Interface substitutions in a minibinder against a Campylobacter lari DUF600 protein

The target is a DUF600 domain-containing protein from Campylobacter lari. Its sequence, which may represent a single domain, is: MKKIFEEEISILQANMLKACLKYVNYQVDVVYIYCCNEDGTLLGDYFYKINNKMYMKHKINEAFNDYSFDVSSDSQGIVLDVLLTNIEAIERLCKRCNQKIPTEMKIIYNLKTNELNINYAYQNIWSEELIKLPQHIVQNWFDELKMN

The binding site combines a stretch of strand, neighbouring helices and several loops. The starting design is a minibinder of 93 residues: MEELLKELEEIFEELREASKEGEFDEELQRELNKRFVELRKKVAEEKSKELVKEVNRRFEKLFSEFDEDDKELYYKIMNFLENFYLSFSRLLR

Here is the predicted structure of the unmutated complex.
Amino acid sequence: MKKIFEEEISILQANMLKACLKYVNYQVDVVYIYCCNEDGTLLGDYFYKINNKMYMKHKINEAFNDYSFDVSSDSQGIVLDVLLTNIEAIERLCKRCNQKIPTEMKIIYNLKTNELNINYAYQNIWSEELIKLPQHIVQNWFDELKMN
Amino acid sequence: MEELLKELEEIFEELREASKEGEFDEELQRELNKRFVELRKKVAEEKSKELVKEVNRRFEKLFSEFDEDDKELYYKIMNFLENFYLSFSRLLR
């Protein structure tokens, strides 16, 4: 049961990784994916490290001289749809397998080292605070990585 | 049905006002997030594909109403909207 759960959740997480990597044609050093399922809110977001610099998904073309990725809202929406689909699938999988449903997943994949790290949270992260949203959590995470 | 679409349009009007005023602050984002979550729950309870399709059509019409002069504001608003648009669209699946 637990081994099957871990195999199935890994497939769903790989789907999210593939979508975010196709957006940049795999030409990044690290991809970061934020997943939220808290207090009725589903959110997916992603950003990248390219040549040791952090880039938001709409600014990735600033990292390249020779070509231009499609950073339109439509292109970003295709990726977001995959993220939300797989976040919902993870919730259903957790219910079927009697596993606790994560409120937050932070997925970090380093293409240079082939190292994958996934951090789960199960407590409320932002919904009990008066002004915070998951978008603010994503921005803070990006800013922290940019300062390092 | 009409009541739900009215609430949707009221949320949209708040977004239009934020875009016009040039700011989309955290307090407004939290308010609209809560309203969208509650609205989606009610739309789902109607079990009407026609309602969901009309909600989607209204989102799609709204997307064309924002100018891109302030690129950061534009992306902030669009990011917020796309997340909910897709969340509603998934009720058709």

Binder helix 2 lies against target Gly40, Thr41 and the segment from Ser127 to His136. Binder helix 4 runs from the target loop at Lys57 to Lys59, across strand residues Leu42 and Leu43, and along the target helix spanning Ser73 to Glu88. All complexes are models, and the binding outcomes are predicted from them rather than measured. Each mutant is compared with the parent sequence, meaning the best design up to that point.

The mutant L86F/R93Y gives a predicted loss relative to the starting design. Binder Phe86 keeps the leucine's contacts with target Leu80 and Asp81 and also reaches Gly77. Binder Tyr93, however, has no stable partner, whereas the arginine forms a salt bridge with target Asp81 and a hydrogen bond to Thr85. Losing these polar interactions plausibly contributes, although the substitutions are not tested separately.

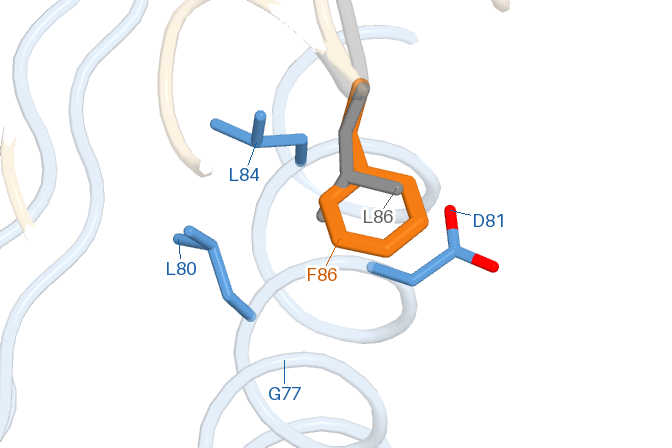
L86F beside target Gly77, Leu80, Asp81 and Leu84, with the old side chain gray, the new one orange and target residues blue. Dashes in these pictures mark polar contacts in a single prediction; a bond that most other predictions lack is treated as absent in the text.

Combining R30K with N83D is predicted to be severely damaging. In the parent, binder Arg30 hydrogen-bonds to the target backbone at Ser127, Glu129, Leu130 and Lys132, and binder Asn83 to that of Leu42. Lysine offers fewer hydrogen-bond donors than arginine, and aspartate puts a charge against the strand. Either could matter, but the mutant cannot be placed reliably on the target, so its contacts are unknown.

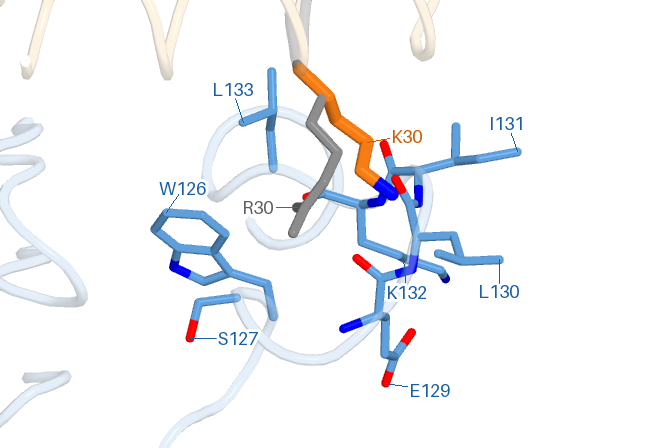
R30K, superimposed on the parent pose, with target Trp126, Ser127 and Glu129 to Leu133.

N83K together with R90N produces a large predicted loss. The substitutions remove the binder amide facing target Leu42 and Leu43 and the arginine that pairs with target Asp81 and Glu88. No dependable binding geometry emerges, so a poor fit of charged lysine against the strand is only a possible explanation.

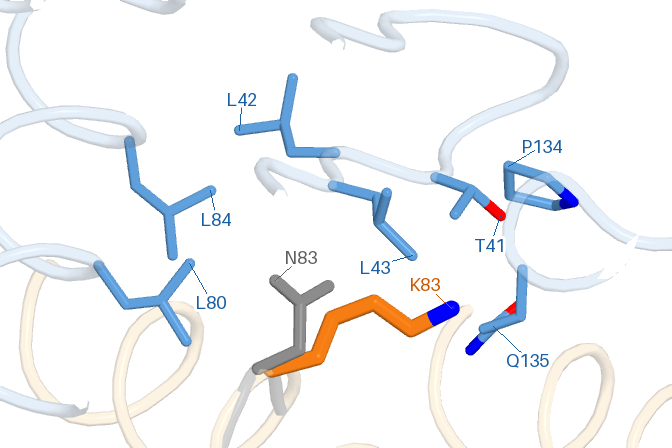
N83K, superimposed on the parent pose, near target Thr41, Leu42, Leu43 and Leu80.

R30Y with R90L yields a large predicted gain, and this mutant becomes the parent sequence. Binder Tyr30 gives up the arginine's backbone hydrogen bonds and rests against target Leu130 and Ile131. Binder Leu90 forfeits the salt bridges but stays in contact with target Leu84, Thr85 and Glu88. Both patches contain hydrophobic side chains, and covering them with uncharged residues may carry a lower desolvation cost.

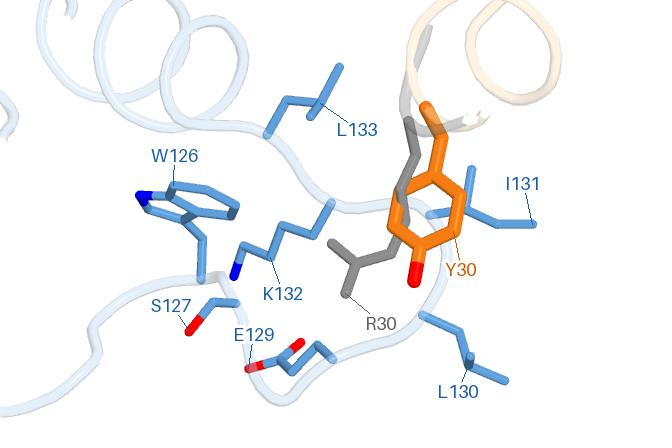
R30Y alongside target Leu130, Ile131, Lys132 and Leu133.

On this background, Y75L plus L86W is predicted to be damaging. Binder Leu75 touches target His58, as the tyrosine does, while binder Trp86 remains against target Leu80 and Asp81 and adds a hydrogen bond to the Gly77 backbone. The contacts do not explain the loss, although a missing ring at position 75 or excess bulk at 86 could contribute.

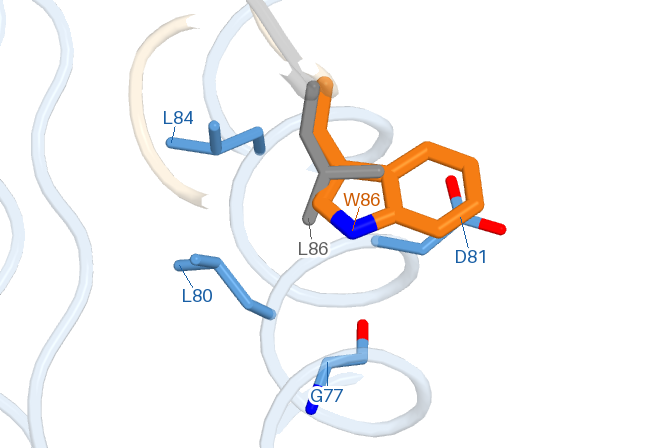
L86W with target Gly77, Leu80, Asp81 and Leu84.

The E82Y/L90R mutant is predicted to be neutral and is not adopted. Binder Tyr82 keeps the contact with target Ser73, reaches Gly77 and hydrogen-bonds to Asp74. The restored binder Arg90 recovers its salt bridges to target Asp81 and Glu88. This suggests that the earlier gain owes more to Tyr30 than to Leu90, unless Tyr82 masks a cost of the reversion.

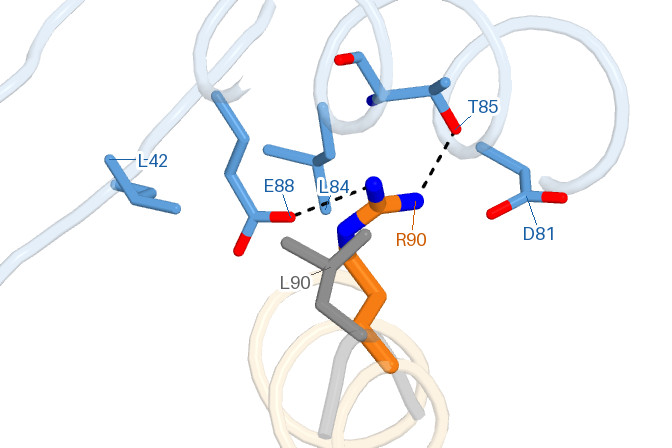
L90R facing target Leu42, Asp81, Leu84, Thr85 and Glu88.

Introducing F80T and R93H leads to a large predicted loss. Binder His93 lacks the arginine's bonds to target Asp81 and Thr85, and binder Thr80 loses the phenylalanine's marginal contact with target Gln135. The hydrogen bond from binder Asn33 to target Thr41 also disappears. The result is consistent with a useful role for Arg93, while Phe80 may support the binder's own structure.

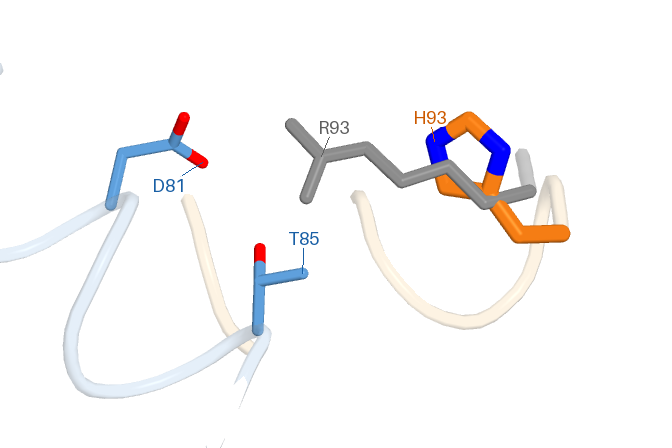
R93H near target Asp81 and Thr85.

For N33I with Y75S, the prediction is a severe loss. Isoleucine cannot reproduce the side-chain hydrogen bond from binder Asn33 to target Thr41, and serine lacks the ring that binder Tyr75 lays against target His58. The mutant's position on the target is uncertain, so these explanations rest on the parent's contacts alone.

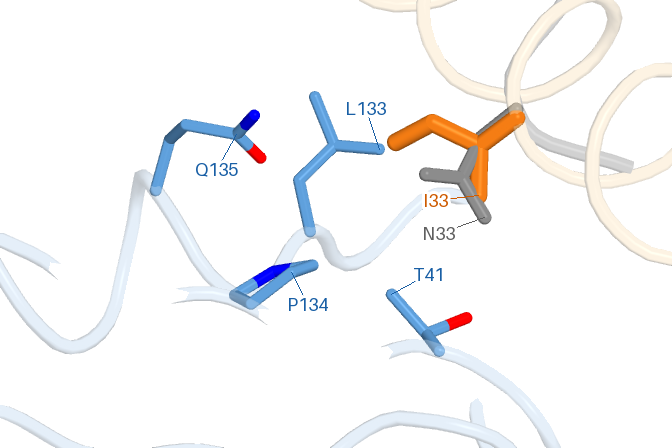
N33I with target Thr41, Leu133, Pro134 and Gln135.

E72L and E82W together are predicted to be tolerated, with no clear advantage, and the parent sequence is retained. Binder Leu72 loses the glutamate's hydrogen bond to target His58 and salt bridge to Lys59. Binder Trp82 adds a hydrogen bond to target Ser73 and extends to Gly77. The effects may cancel, or neither position may contribute much.

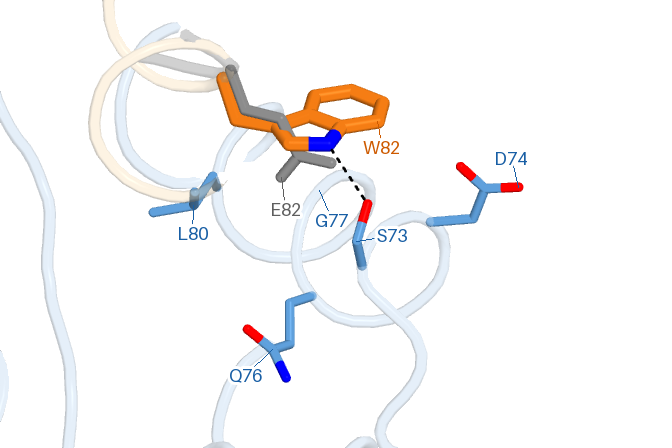
E82W beside target Ser73, Asp74, Gln76, Gly77 and Leu80.

The adjacent substitutions N33F and K34F are predicted to be advantageous, and both are carried forward. Binder Phe33 trades the hydrogen bond to target Thr41 for wider packing across Trp126, Leu133 and Pro134. Binder Phe34 meets target Trp126 and Leu133, where the lysine has no lasting contact. Binder Tyr30 also gains a hydrogen bond to the backbone of target Ile131. Together, the new rings appear to cover a hydrophobic patch that the polar residues leave underused.

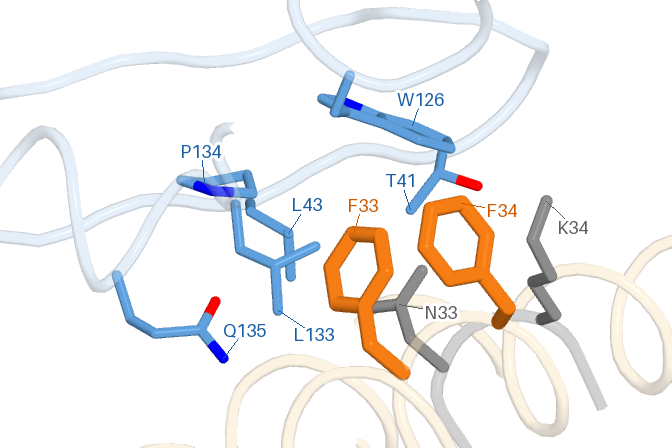
N33F and K34F among target Thr41, Leu43, Trp126, Leu133 and Pro134.

Against the new parent sequence, E26R/Y75R shows a large predicted loss. Binder Arg26 stays beside target His136 and adds hydrogen bonds to it and to the Ile131 backbone, while binder Tyr30 loses its own bond to that backbone. Binder Arg75 still touches target His58 but lacks the tyrosine's contact with Gln76 and hydrogen bond to the Val71 backbone. Added positive charge near target Lys57 and Lys59 may also be unfavorable.

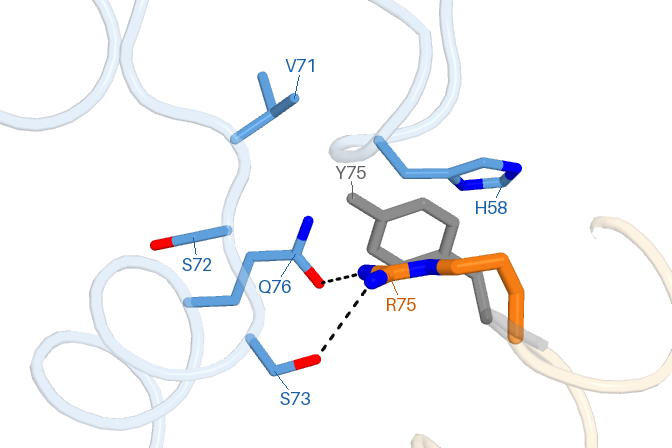
Y75R with target His58, Val71, Ser72, Ser73 and Gln76.

F33L paired with K41R is predicted to be highly damaging. Binder Leu33 reaches the same target residues as phenylalanine, namely Trp126, Leu133 and Pro134, but presumably covers them less fully. Binder Arg41 fails to keep the lysine's salt bridge with target Asp39. Even conservative substitutions can therefore be costly in the model, although the share of each is unresolved.

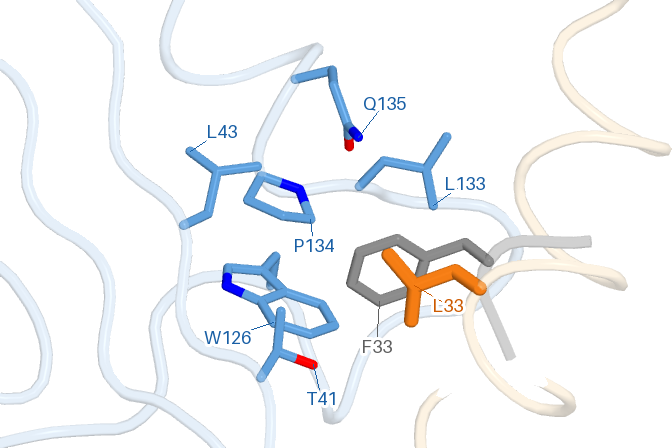
F33L near target Leu43, Trp126, Leu133 and Pro134.

With Y30F and Y75F, predicted binding is essentially unchanged, and the parent keeps both tyrosines. Removing the hydroxyl groups eliminates the hydrogen bonds to the target backbone at Ile131 and Val71. Binder Phe30 nevertheless lies against target Leu130 to Leu133 and His136, and binder Phe75 against target His58, Ser73 and Gln76. The rings thus seem more important than their hydroxyls, which fits the losses in mutants with leucine, serine or arginine at position 75.

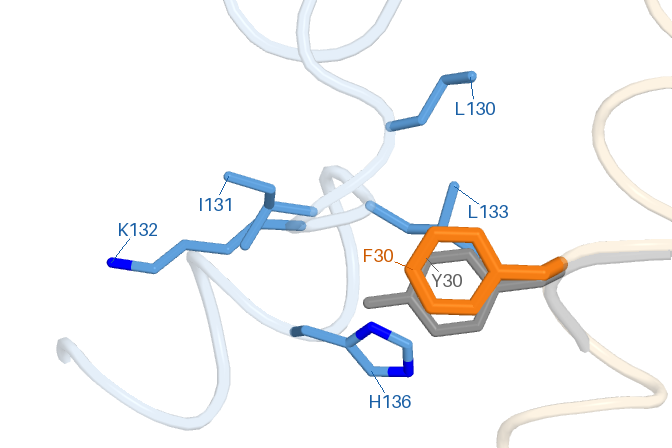
Y30F alongside target Leu130 to Leu133 and His136.

The V37Y/L90W mutant incurs a large predicted loss. Binder Tyr37 retains contact with target Thr41 and Trp126 and hydrogen-bonds to Asp39, while the salt bridge from binder Lys41 to that aspartate disappears. Binder Trp90 adds target Thr85 to the leucine's contacts with Leu42, Leu84 and Glu88. Disruption of the Lys41 pairing, also seen in F33L/K41R, is a possible cause, as is crowding by the larger side chains.

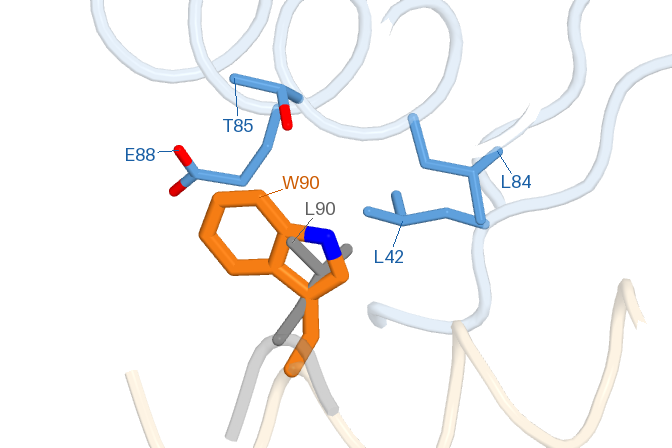
L90W facing target Leu42, Leu84, Thr85 and Glu88.

N83E combined with F84W is predicted to be strongly damaging. Like the asparagine in the current parent, binder Glu83 sits against target Leu43 and Leu80 and hydrogen-bonds to the Gly44 backbone. Either ring at binder position 84 only grazes target Thr41. These unchanged local contacts do not account for the outcome, but burying a carboxylate between leucines is likely to be costly. Farther away, binder Glu26 and Gln29 lose their contacts with target His136.

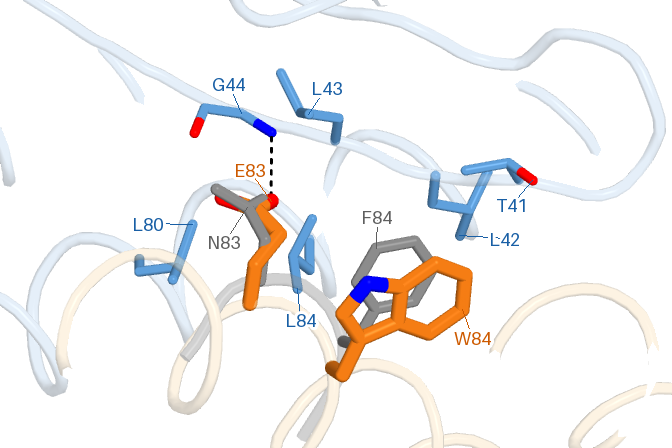
N83E and F84W with target Thr41 to Gly44, Leu80 and Leu84.

N83Q with S87N brings a predicted gain, and both enter the parent sequence. Binder Gln83 preserves the contacts with target Leu43, Leu80 and Gly44 without introducing a charge. Binder Asn87 lies against target Leu42 and hydrogen-bonds to its backbone, whereas the serine makes only glancing contact. Neutral amides appear well suited to this strand, since they can satisfy backbone polar groups in hydrophobic surroundings.

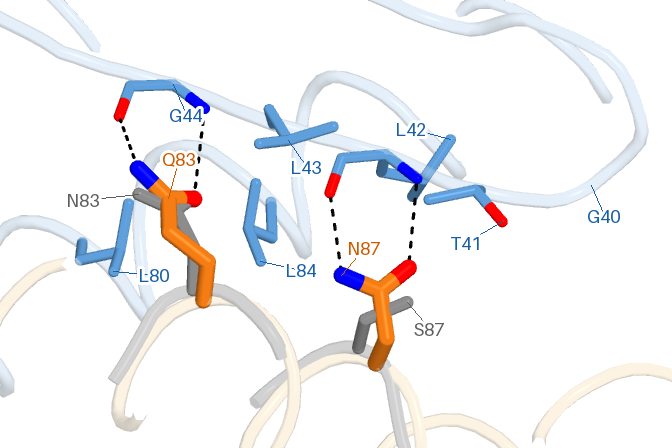
N83Q and S87N beside target Gly40 to Gly44, Leu80 and Leu84.

Adding F80E and L86Y results in a large predicted loss. Binder Glu80 gains a hydrogen bond to target Gln135, but binder Gln29 loses its bonds to target Gln135 and His136. Binder Tyr86 stays against target Leu84 and bonds to Glu88, giving up the leucine's packing with Leu80 and Asp81. Every mutant with an aromatic residue at binder position 86 fares worse, which suggests a preference for leucine, although each carries a second substitution.

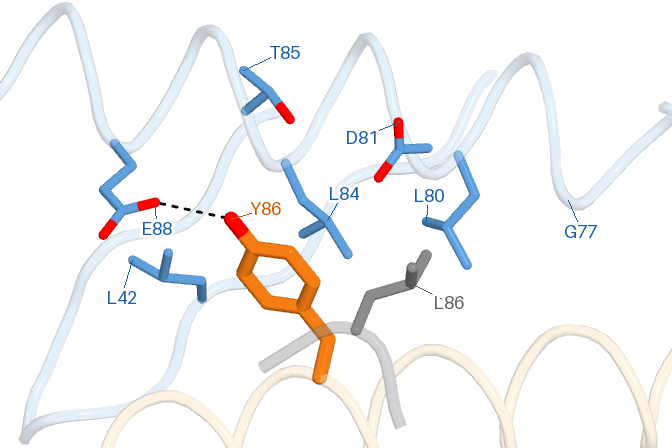
L86Y near target Leu80, Asp81, Leu84 and Glu88.

The best design overall carries R30Y, N33F, K34F, N83Q, S87N and R90L. It shows a large predicted gain over the starting design, and its interface is modelled with confidence. Its sequence is: MEELLKELEEIFEELREASKEGEFDEELQYELFFRFVELRKKVAEEKSKELVKEVNRRFEKLFSEFDEDDKELYYKIMNFLEQFYLNFSLLLR

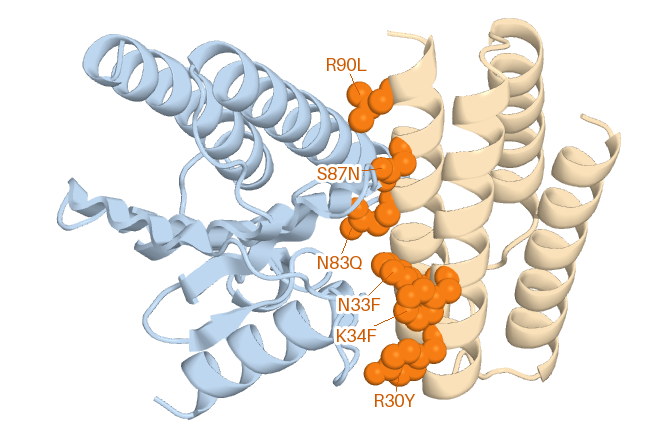
The final complex, with the target pale blue, the binder pale orange and side chains that differ from the start as orange spheres.

Because the substitutions are tested in pairs, preferences at individual positions remain inferences. On binder helix 2, the predictions favor an aromatic cluster, with tyrosine or phenylalanine at position 30 and phenylalanine at 33 and 34, covering target Trp126, Ile131, Leu133 and Pro134. Beside it, they favor a compact binder Val37 and a Lys41 that can pair with target Asp39.

Along binder helix 4, the predictions favor an aromatic ring at position 75 against target His58, and neutral amides at 83 and 87 bonded to the target backbone at Gly44 and Leu42. Leucine suits binder position 86 against target Leu80 and Leu84. Binder Phe80 appears worth retaining, as does the terminal Arg93, which engages target Asp81 and Thr85. Binder positions 72 and 82 seem more permissive, and 90 accommodates leucine or arginine. The features to avoid in the binder, all associated with predicted losses, are charge at 83, aliphatic residues at 33, nonaromatic residues at 75, polar residues at 80, and bulky rings at 37, 86 or 90.